Engineer: The target is a PucR C-terminal helix-turn-helix domain-containing protein from Actinomycetes.

Target sequence: MISLLATDIESTRSWVADTLGALAEDTPAAGVLRSTLSSFFANGQSHLHTATKLNLHRNTVRYRVDKALAEVPGHRDHLDLALALRVCELLGPTILAPE

Starting minibinder: DIEEKFEEHFLEILLGILEDAGDDDEDLESEFVELMSFVLEEGTKEEKRGFKRALNKMAKEHPRFKKLKKIYESYKKKLEELKNQ

Computed backbone of the complex, before any changes:
Amino acid sequence: MISLLATDIESTRSWVADTLGALAEDTPAAGVLRSTLSSFFANGQSHLHTATKLNLHRNTVRYRVDKALAEVPGHRDHLDLALALRVCELLGPTILAPE
Amino acid sequence: DIEEKFEEHFLEILLGILEDAGDDDEDLESEFVELMSFVLEEGTKEEKRGFKRALNKMAKEHPRFKKLKKIYESYKKKLEELKNQ
């Protein structure tokens, strides 16, 4: 799947933008939110486990996860969110939306 | 009102920080600074205003937050100085 996505960058960028909304922006703030939300999904959607993994306090993780989810458009499947976040991690800034 | 919604959200978070720290003032300050720095550095105007209103309310109701409010004012001033360099 990721291999196929990498061969069509334009389609992949469009899908990531549709899936993540403002979270797909190439900004430091969006990057922190993407990283936090991606770790949250990788750690069983546990604020506490994510806080331990990221060396943050639980309430900071709670705030960042809540803010990240609020910036995602509409009704999105968490599996689609997790995949889109993983794609951003693997493919880097070339898949992100300008501003 | 979006600013009021942010204030309510931050009140819940700040109360959570207070509860998690218990009597440990160093942990209280550490978690507060972590949250505060992100809000002031990366938050929208509305988020920042909601945070300030929540912090003011916490400082009135919880004496331990009076010191945290001073930390907030000092940090905010430091950020403004860095923008002017």
């Amino acid at each position: 799947m990721i291999s196929l996505l990498a061969t069509d960058i334009e389609s992949t960028r469009s899908w990531v933008a549709d899936t993540l909304g403002a979270l797909a922006e190439d900004t430091p703030a969006a990057g922190v939110l993407r990283s936090t939300l991606s770790s949250f999904f990788a750690n069983g959607q546990s604020h506490l486990h994510t806080a331990t993994k990221l060396n943050l306090h639980r309430n900071t993780v709670r705030y960042r996860v809540d803010k990240a989810l609020a910036e995602v458009p509409g009704h999105r499947d968490h599996l689609d969110l997790a995949l889109a976040l993983r794609v951003c991690e693997l493919l880097g800034p070339t898949i992100l939306a300008p501003e | 009102d979006i600013e009021e919604k942010f204030e309510e959200h931050f009140l819940e978070i700040l109360l959570g920080i207070l509860e998690d720290a218990g009597d440990d003032d160093e942990d209280l300050e550490s978690e507060f600074v972590e949250l505060m720095s992100f809000v002031l550095e990366e938050g929208t105007k509305e988020e920042k205003r909601g945070f300030k209103r929540a912090l003011n309310k916490m400082a009135k109701e919880h004496p331990r937050f009076k010191k945290l409010k001073k930390i907030y004012e000092s940090y905010k001033k430091k950020l403004e100085e860095l923008k002017n360099q």

Analyst: Every structure and binding effect here is a computed prediction, not a measurement.

Engineer: Does the E31->Q + E34->D variant bind more tightly than the starting design?

Analyst: No, predicted binding is weaker. On binder helix 2, E31 lies against target H57 and N59, hydrogen bonding to N59, while E34 touches target L56 and hydrogen bonds to H57 and T60. The variant has no reliable placement. Removing one charge and shortening the other side chain may disrupt this network, though either could be responsible.

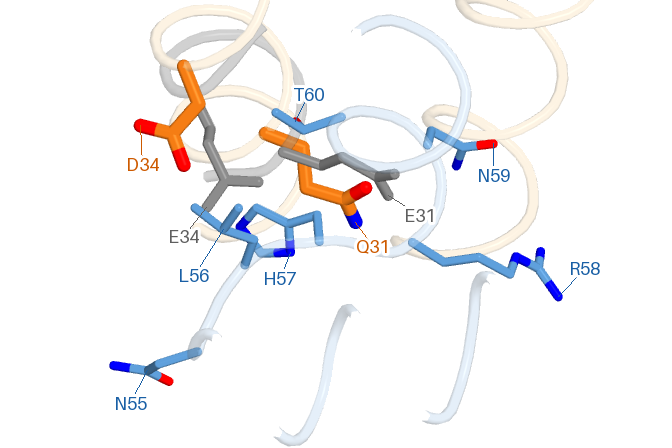
E31->Q + E34->D near target H57, N59 and T60, with old side chains gray, new ones orange and target residues blue. Only one of the repeated predictions is pictured each time, with dashes for its possible hydrogen bonds; a bond that most other predictions lack is treated as absent in the text.

Engineer: Imagine changing only D20->Y. How would affinity compare?

Analyst: Predicted affinity is lower. D20, on helix 1, forms a salt bridge with target R58 and a hydrogen bond with N59. Tyrosine is bulky and cannot supply the negative charge, and the binding arrangement becomes uncertain.

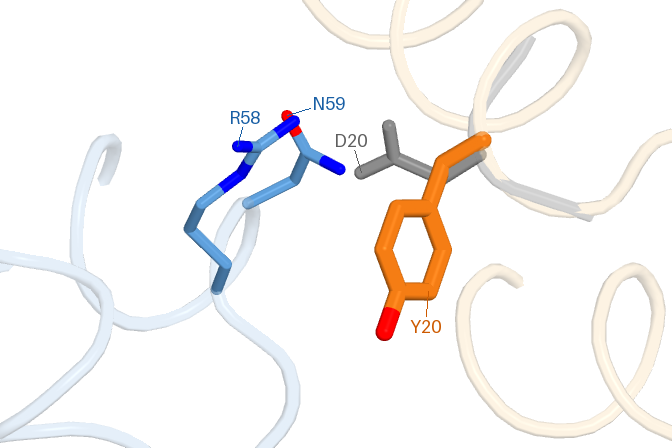
D20->Y near target R58 and N59, with the variant laid onto the earlier design's pose.

Engineer: If we swap in D20->A, does the binder hold on any differently?

Analyst: Yes, its predicted hold weakens, with no dependable pose. Alanine is too small to crowd anything, which suggests that losing the polar contacts to target R58 and N59 is costly in itself.

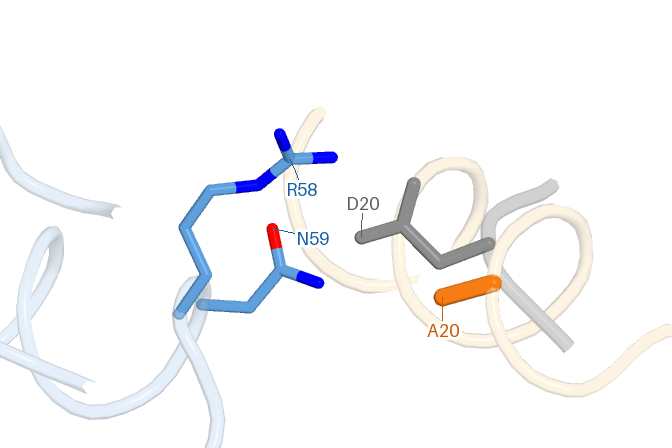
D20->A beside target R58 and N59.

Engineer: How does H9->Q + D27->N affect the bound state?

Analyst: Its predicted stability is about the same. H9, on helix 1, rests against target D66, and D27, on helix 2, hydrogen bonds to target H57. Neither replacement keeps a steady contact, and binder E34 loses its bond to the H57 side chain. These contacts seem dispensable. The starting sequence remains the working design.

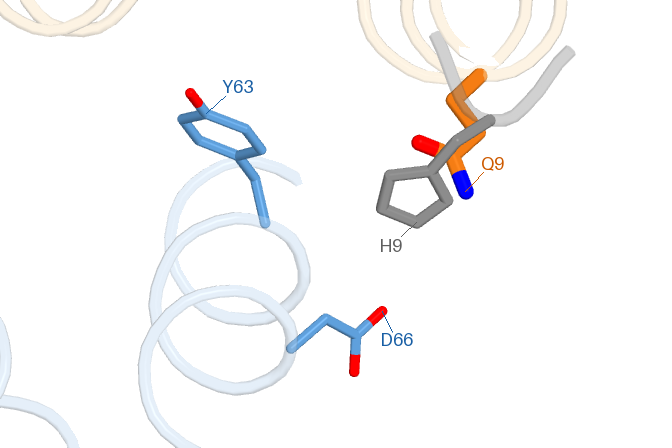
H9->Q near target Y63 and D66.

Engineer: What would you expect I13->L to do to binding strength?

Analyst: Probably strengthen it. On helix 1, isoleucine touches target Y63, whereas leucine also reaches N59 and R62. Leucine branches farther from the backbone, which may let it spread along the target helix. This becomes the working design.

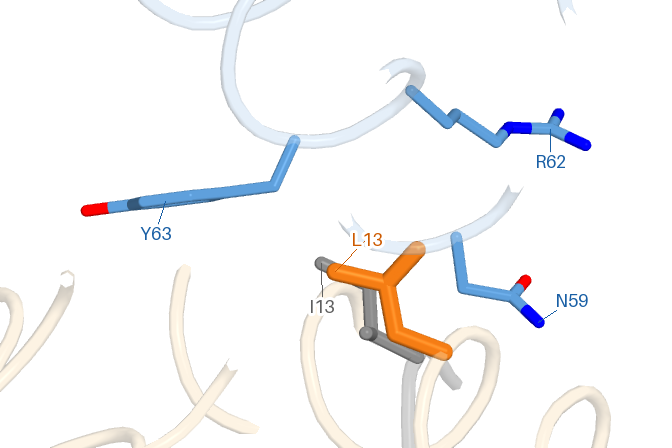
I13->L against target N59, R62 and Y63.

Engineer: Does F38->W bind more tightly than the working design?

Analyst: No, modelled binding is weaker. F38, on helix 2, nestles among target V32, L33, Y63 and R64. Tryptophan leaves the pose unresolved, perhaps because its larger ring fits that space poorly.

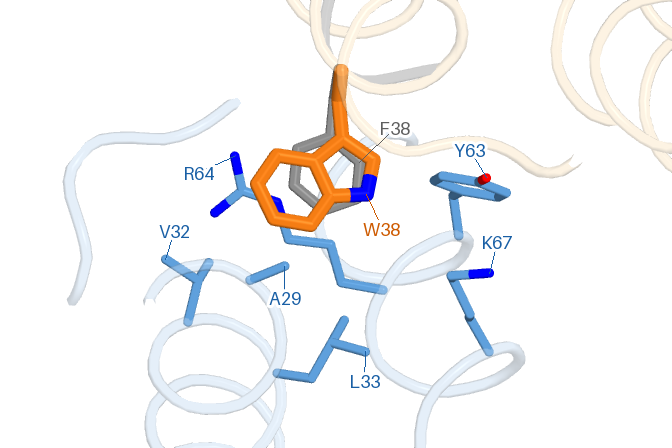
F38->W among target V32, L33, Y63 and R64.

Engineer: How would affinity compare with I17->L?

Analyst: It is predicted to be far lower. I17, on helix 1, presses against target N59, and with leucine the binder has no clear placement. Shape may matter, since size is unchanged, but that contact hardly explains so large a drop.

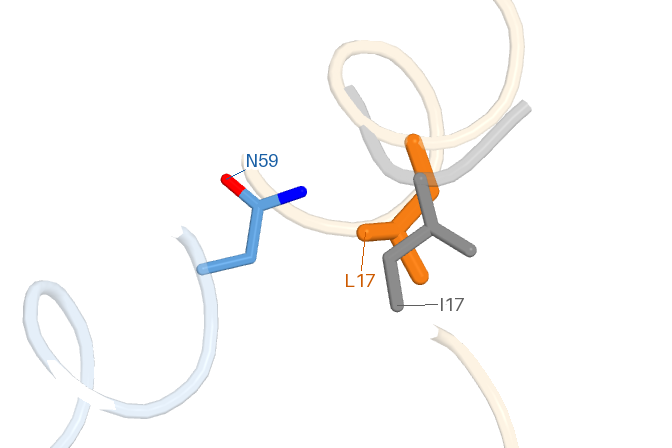
I17->L beside target N59.

Engineer: Does D20->E + E31->M change the binder's hold?

Analyst: Yes, it loosens in the prediction, and the pose is uncertain. Both original residues hydrogen bond to target N59. Glutamate keeps the charge that pairs with target R58 but is longer, while methionine is a poor hydrogen-bonding partner. Their effects cannot be separated.

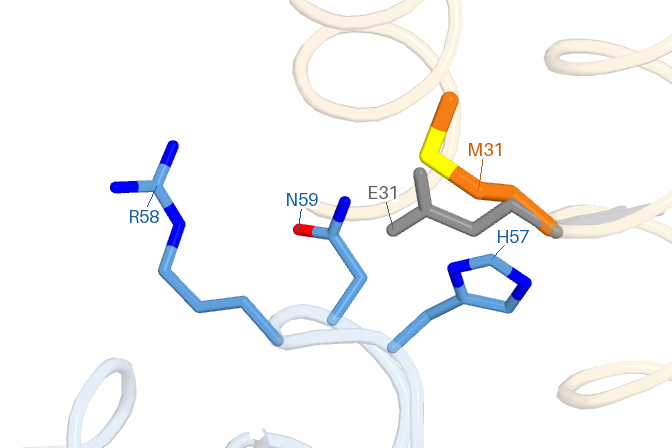
E31->M near target H57, R58 and N59.

Engineer: What is the impact of L35->S on the bound state?

Analyst: It is strongly destabilised in the model. L35, on helix 2, leans on target Y63. Small, polar serine probably cannot cover that ring as leucine does, and no convincing pose emerges.

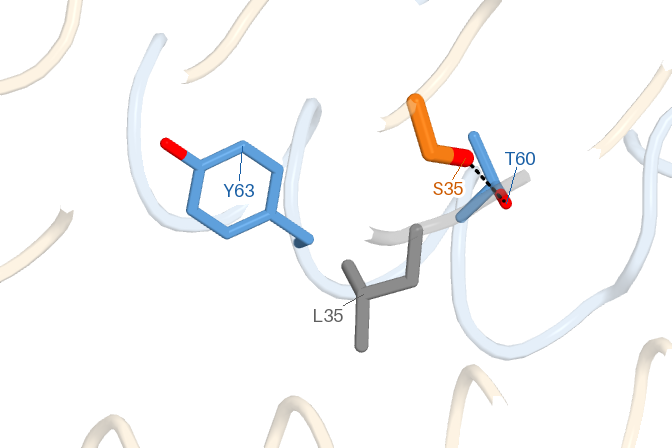
L35->S near target T60 and Y63.

Engineer: What would you expect from G16->H?

Analyst: Probably weaker binding. G16, on helix 1, only grazes target N59. Histidine leaves the placement in doubt, possibly because a ring needs room that glycine leaves free.

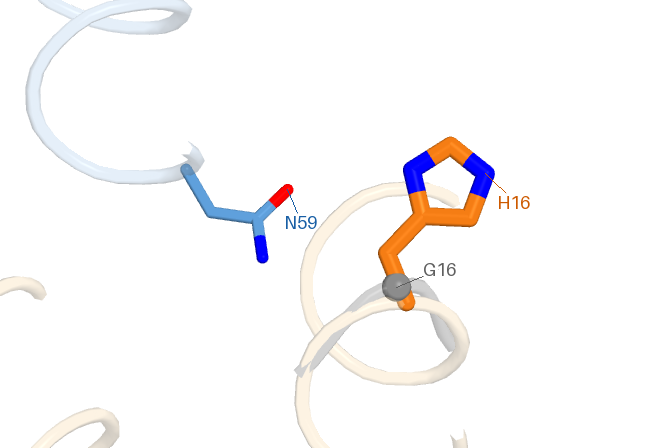
G16->H beside target N59.

Engineer: Does D20->F bind more tightly?

Analyst: No, predicted binding is far weaker, without a trustworthy pose. Phenylalanine can form neither the salt bridge to target R58 nor the hydrogen bond to N59. As with tyrosine and alanine, the missing carboxylate is the likely cost.

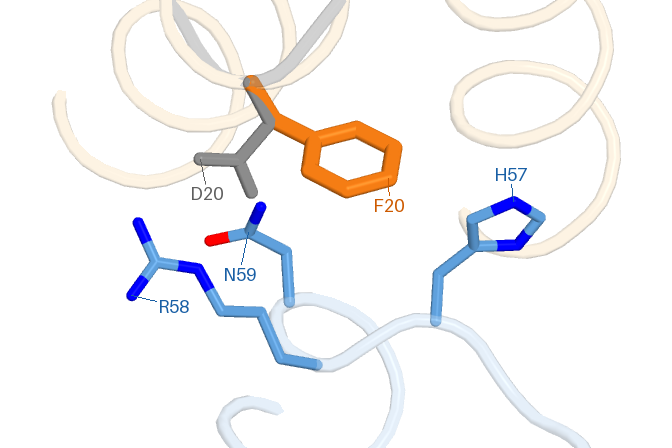
D20->F near target H57, R58 and N59, overlaid on the earlier design's pose.

Engineer: Imagine F38->N + E42->F. How would affinity compare?

Analyst: Predicted affinity is far higher. On helix 2, E42 touches only target A29. F42 reaches A29, V32, L33, Y63 and K67, and its backbone hydrogen bonds to K67. N38 gives up the old ring's contacts with target V32 and L33, but meets T60 and Y63 and hydrogen bonds to R64. The hydrophobic patch thus gets its ring from one helical turn along, with a polar neighbour alongside. Neither substitution can take sole credit, and both enter the working design.

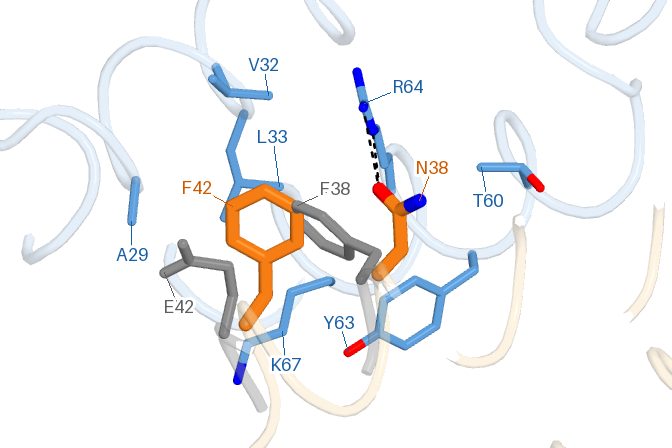
F38->N + E42->F among target V32, L33, Y63, R64 and K67.

Engineer: With E12->Q, does the binder hold on differently?

Analyst: Not really; the predicted hold is about the same. E12, on helix 1, forms a salt bridge with target R62, while glutamine makes no lasting contact. That bridge apparently adds little, and the working design keeps E12.

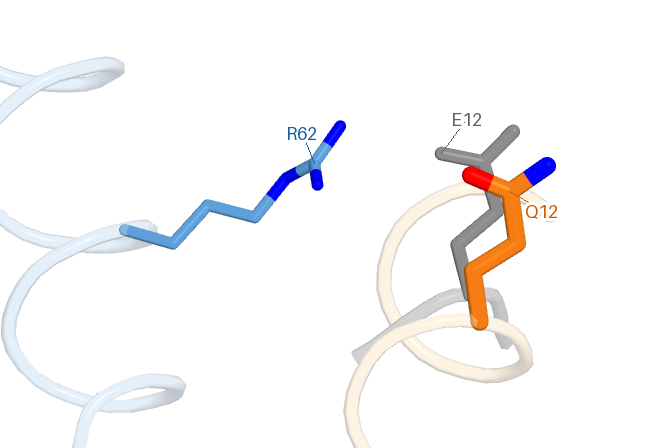
E12->Q near target R62.

Engineer: How would you characterise the effect of S30->N + L35->N?

Analyst: The modelled complex is greatly destabilised and has no settled pose. S30, on helix 2, merely brushes target H57, whereas L35 covers part of Y63. A polar residue at 35 may again be the problem, as serine suggests, but N30 could contribute.

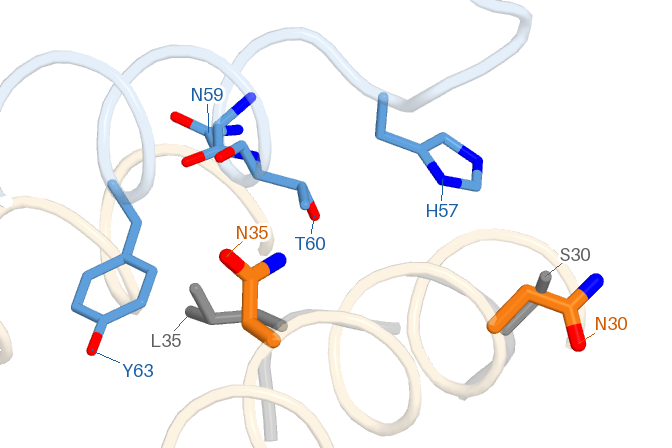
S30->N + L35->N near target H57 and Y63, superimposed on the earlier design's pose.

Engineer: What might H9->Y do to binding strength?

Analyst: Probably increase it. In the working design, H9 hydrogen bonds to target D66. Tyrosine retains a bond there and also lies against Y63 and D66. The added ring contact plausibly outweighs the loss of binder E47's packing against target K67. Y9 is carried forward.

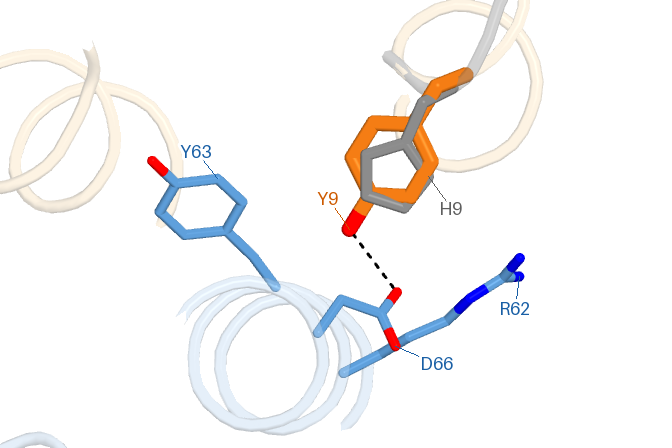
H9->Y beside target R62, Y63 and D66.

Engineer: Does E34->Q + F42->W bind more tightly?

Analyst: No, computed binding is weaker. Q34 preserves most of glutamate's contacts but loses the bond to the target H57 side chain. W42 keeps target A29 and V32 but loses L33, Y63 and K67. Binder Y9 also slips off target Y63, and binder N38 off target T60. The larger ring may sit poorly, although its effect is not isolated.

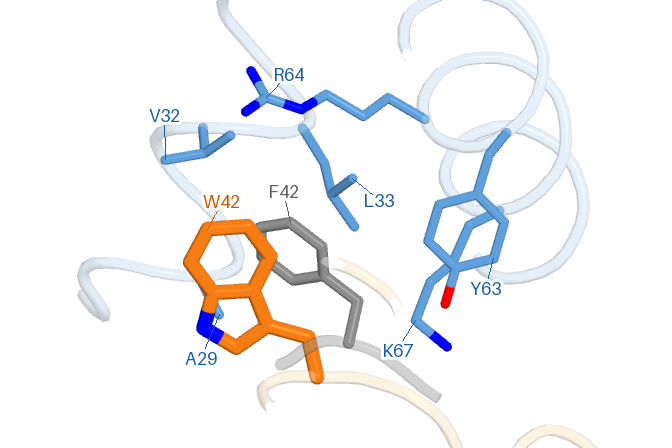
F42->W near target A29, V32, L33, Y63 and K67.

Engineer: How would affinity compare with D20->N + V39->T?

Analyst: It is expected to be far lower. N20 only skims target R58 and N59, without aspartate's salt bridge or hydrogen bond. On helix 2, V39 sits against target Y63, which T39 scarcely reaches. Both substitutions roughly preserve shape, so the lost charge, the added hydroxyl or both may be responsible.

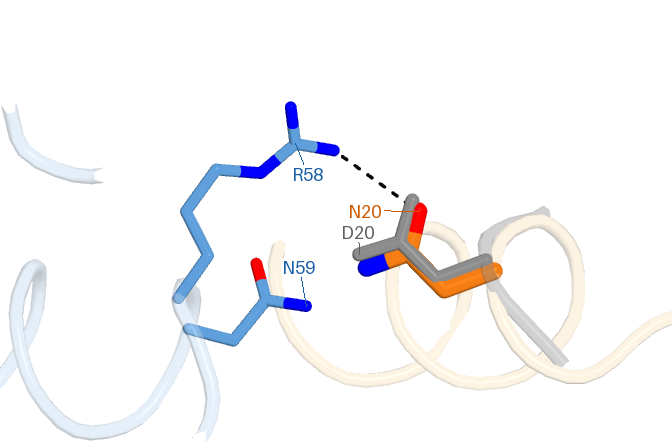
D20->N beside target R58 and N59.

Engineer: If we swap in L13->K + F42->A, does the hold change?

Analyst: Yes, the predicted hold is much weaker and the placement unreliable. L13 rests against target R62, where lysine would bring like charges together. Alanine removes the ring spanning target A29, V32, L33, Y63 and K67. Either could hurt.

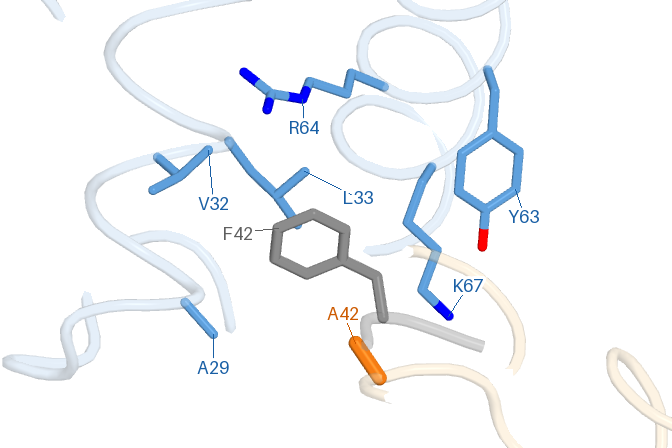
F42->A near target V32, L33, Y63 and K67, laid onto the earlier design's pose.

Engineer: Which design is best overall?

Analyst: The one carrying H9->Y + I13->L + F38->N + E42->F. It is predicted to bind far better than the start, with a confidently modelled interface.

Final sequence: DIEEKFEEYFLELLLGILEDAGDDDEDLESEFVELMSNVLEFGTKEEKRGFKRALNKMAKEHPRFKKLKKIYESYKKKLEELKNQ

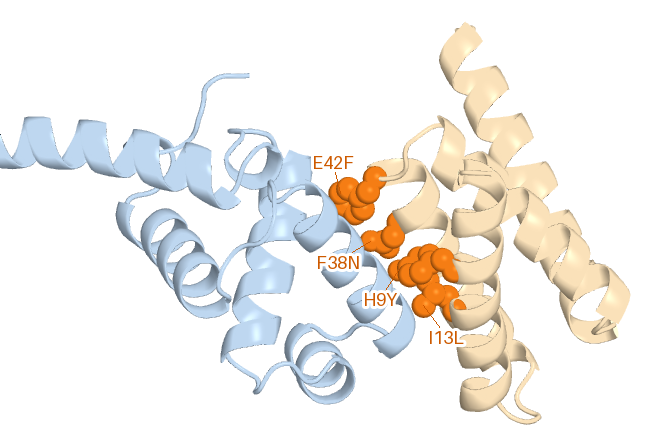
The final complex, with the target pale blue, the binder pale orange and side chains that differ from the start as orange spheres.

Engineer: What does this target want from a binder?

Analyst: The predictions favor hydrophobic cover around target Y63, supplied by binder Y9, F10, L35, V39 and F42. Phenylalanine at 42 also covers target V32 and L33, in combination with a small polar N38 bonding to target R64. On helix 1, they favor leucine at 13, isoleucine at 17 and glycine at 16.

Around target H57 to T60, they favor acidic side chains: aspartate at binder position 20 for target R58 and N59, and glutamates at 31 and 34, though those were only changed alongside other residues. The charges at binder positions 12 and 27 appear less important.

The predictions argue against removing the charge at 20, a polar residue at 35, histidine at 16, leucine at 17 and tryptophan at 38. Evidence from paired substitutions also cautions against tryptophan or alanine at 42, lysine at 13 and threonine at 39.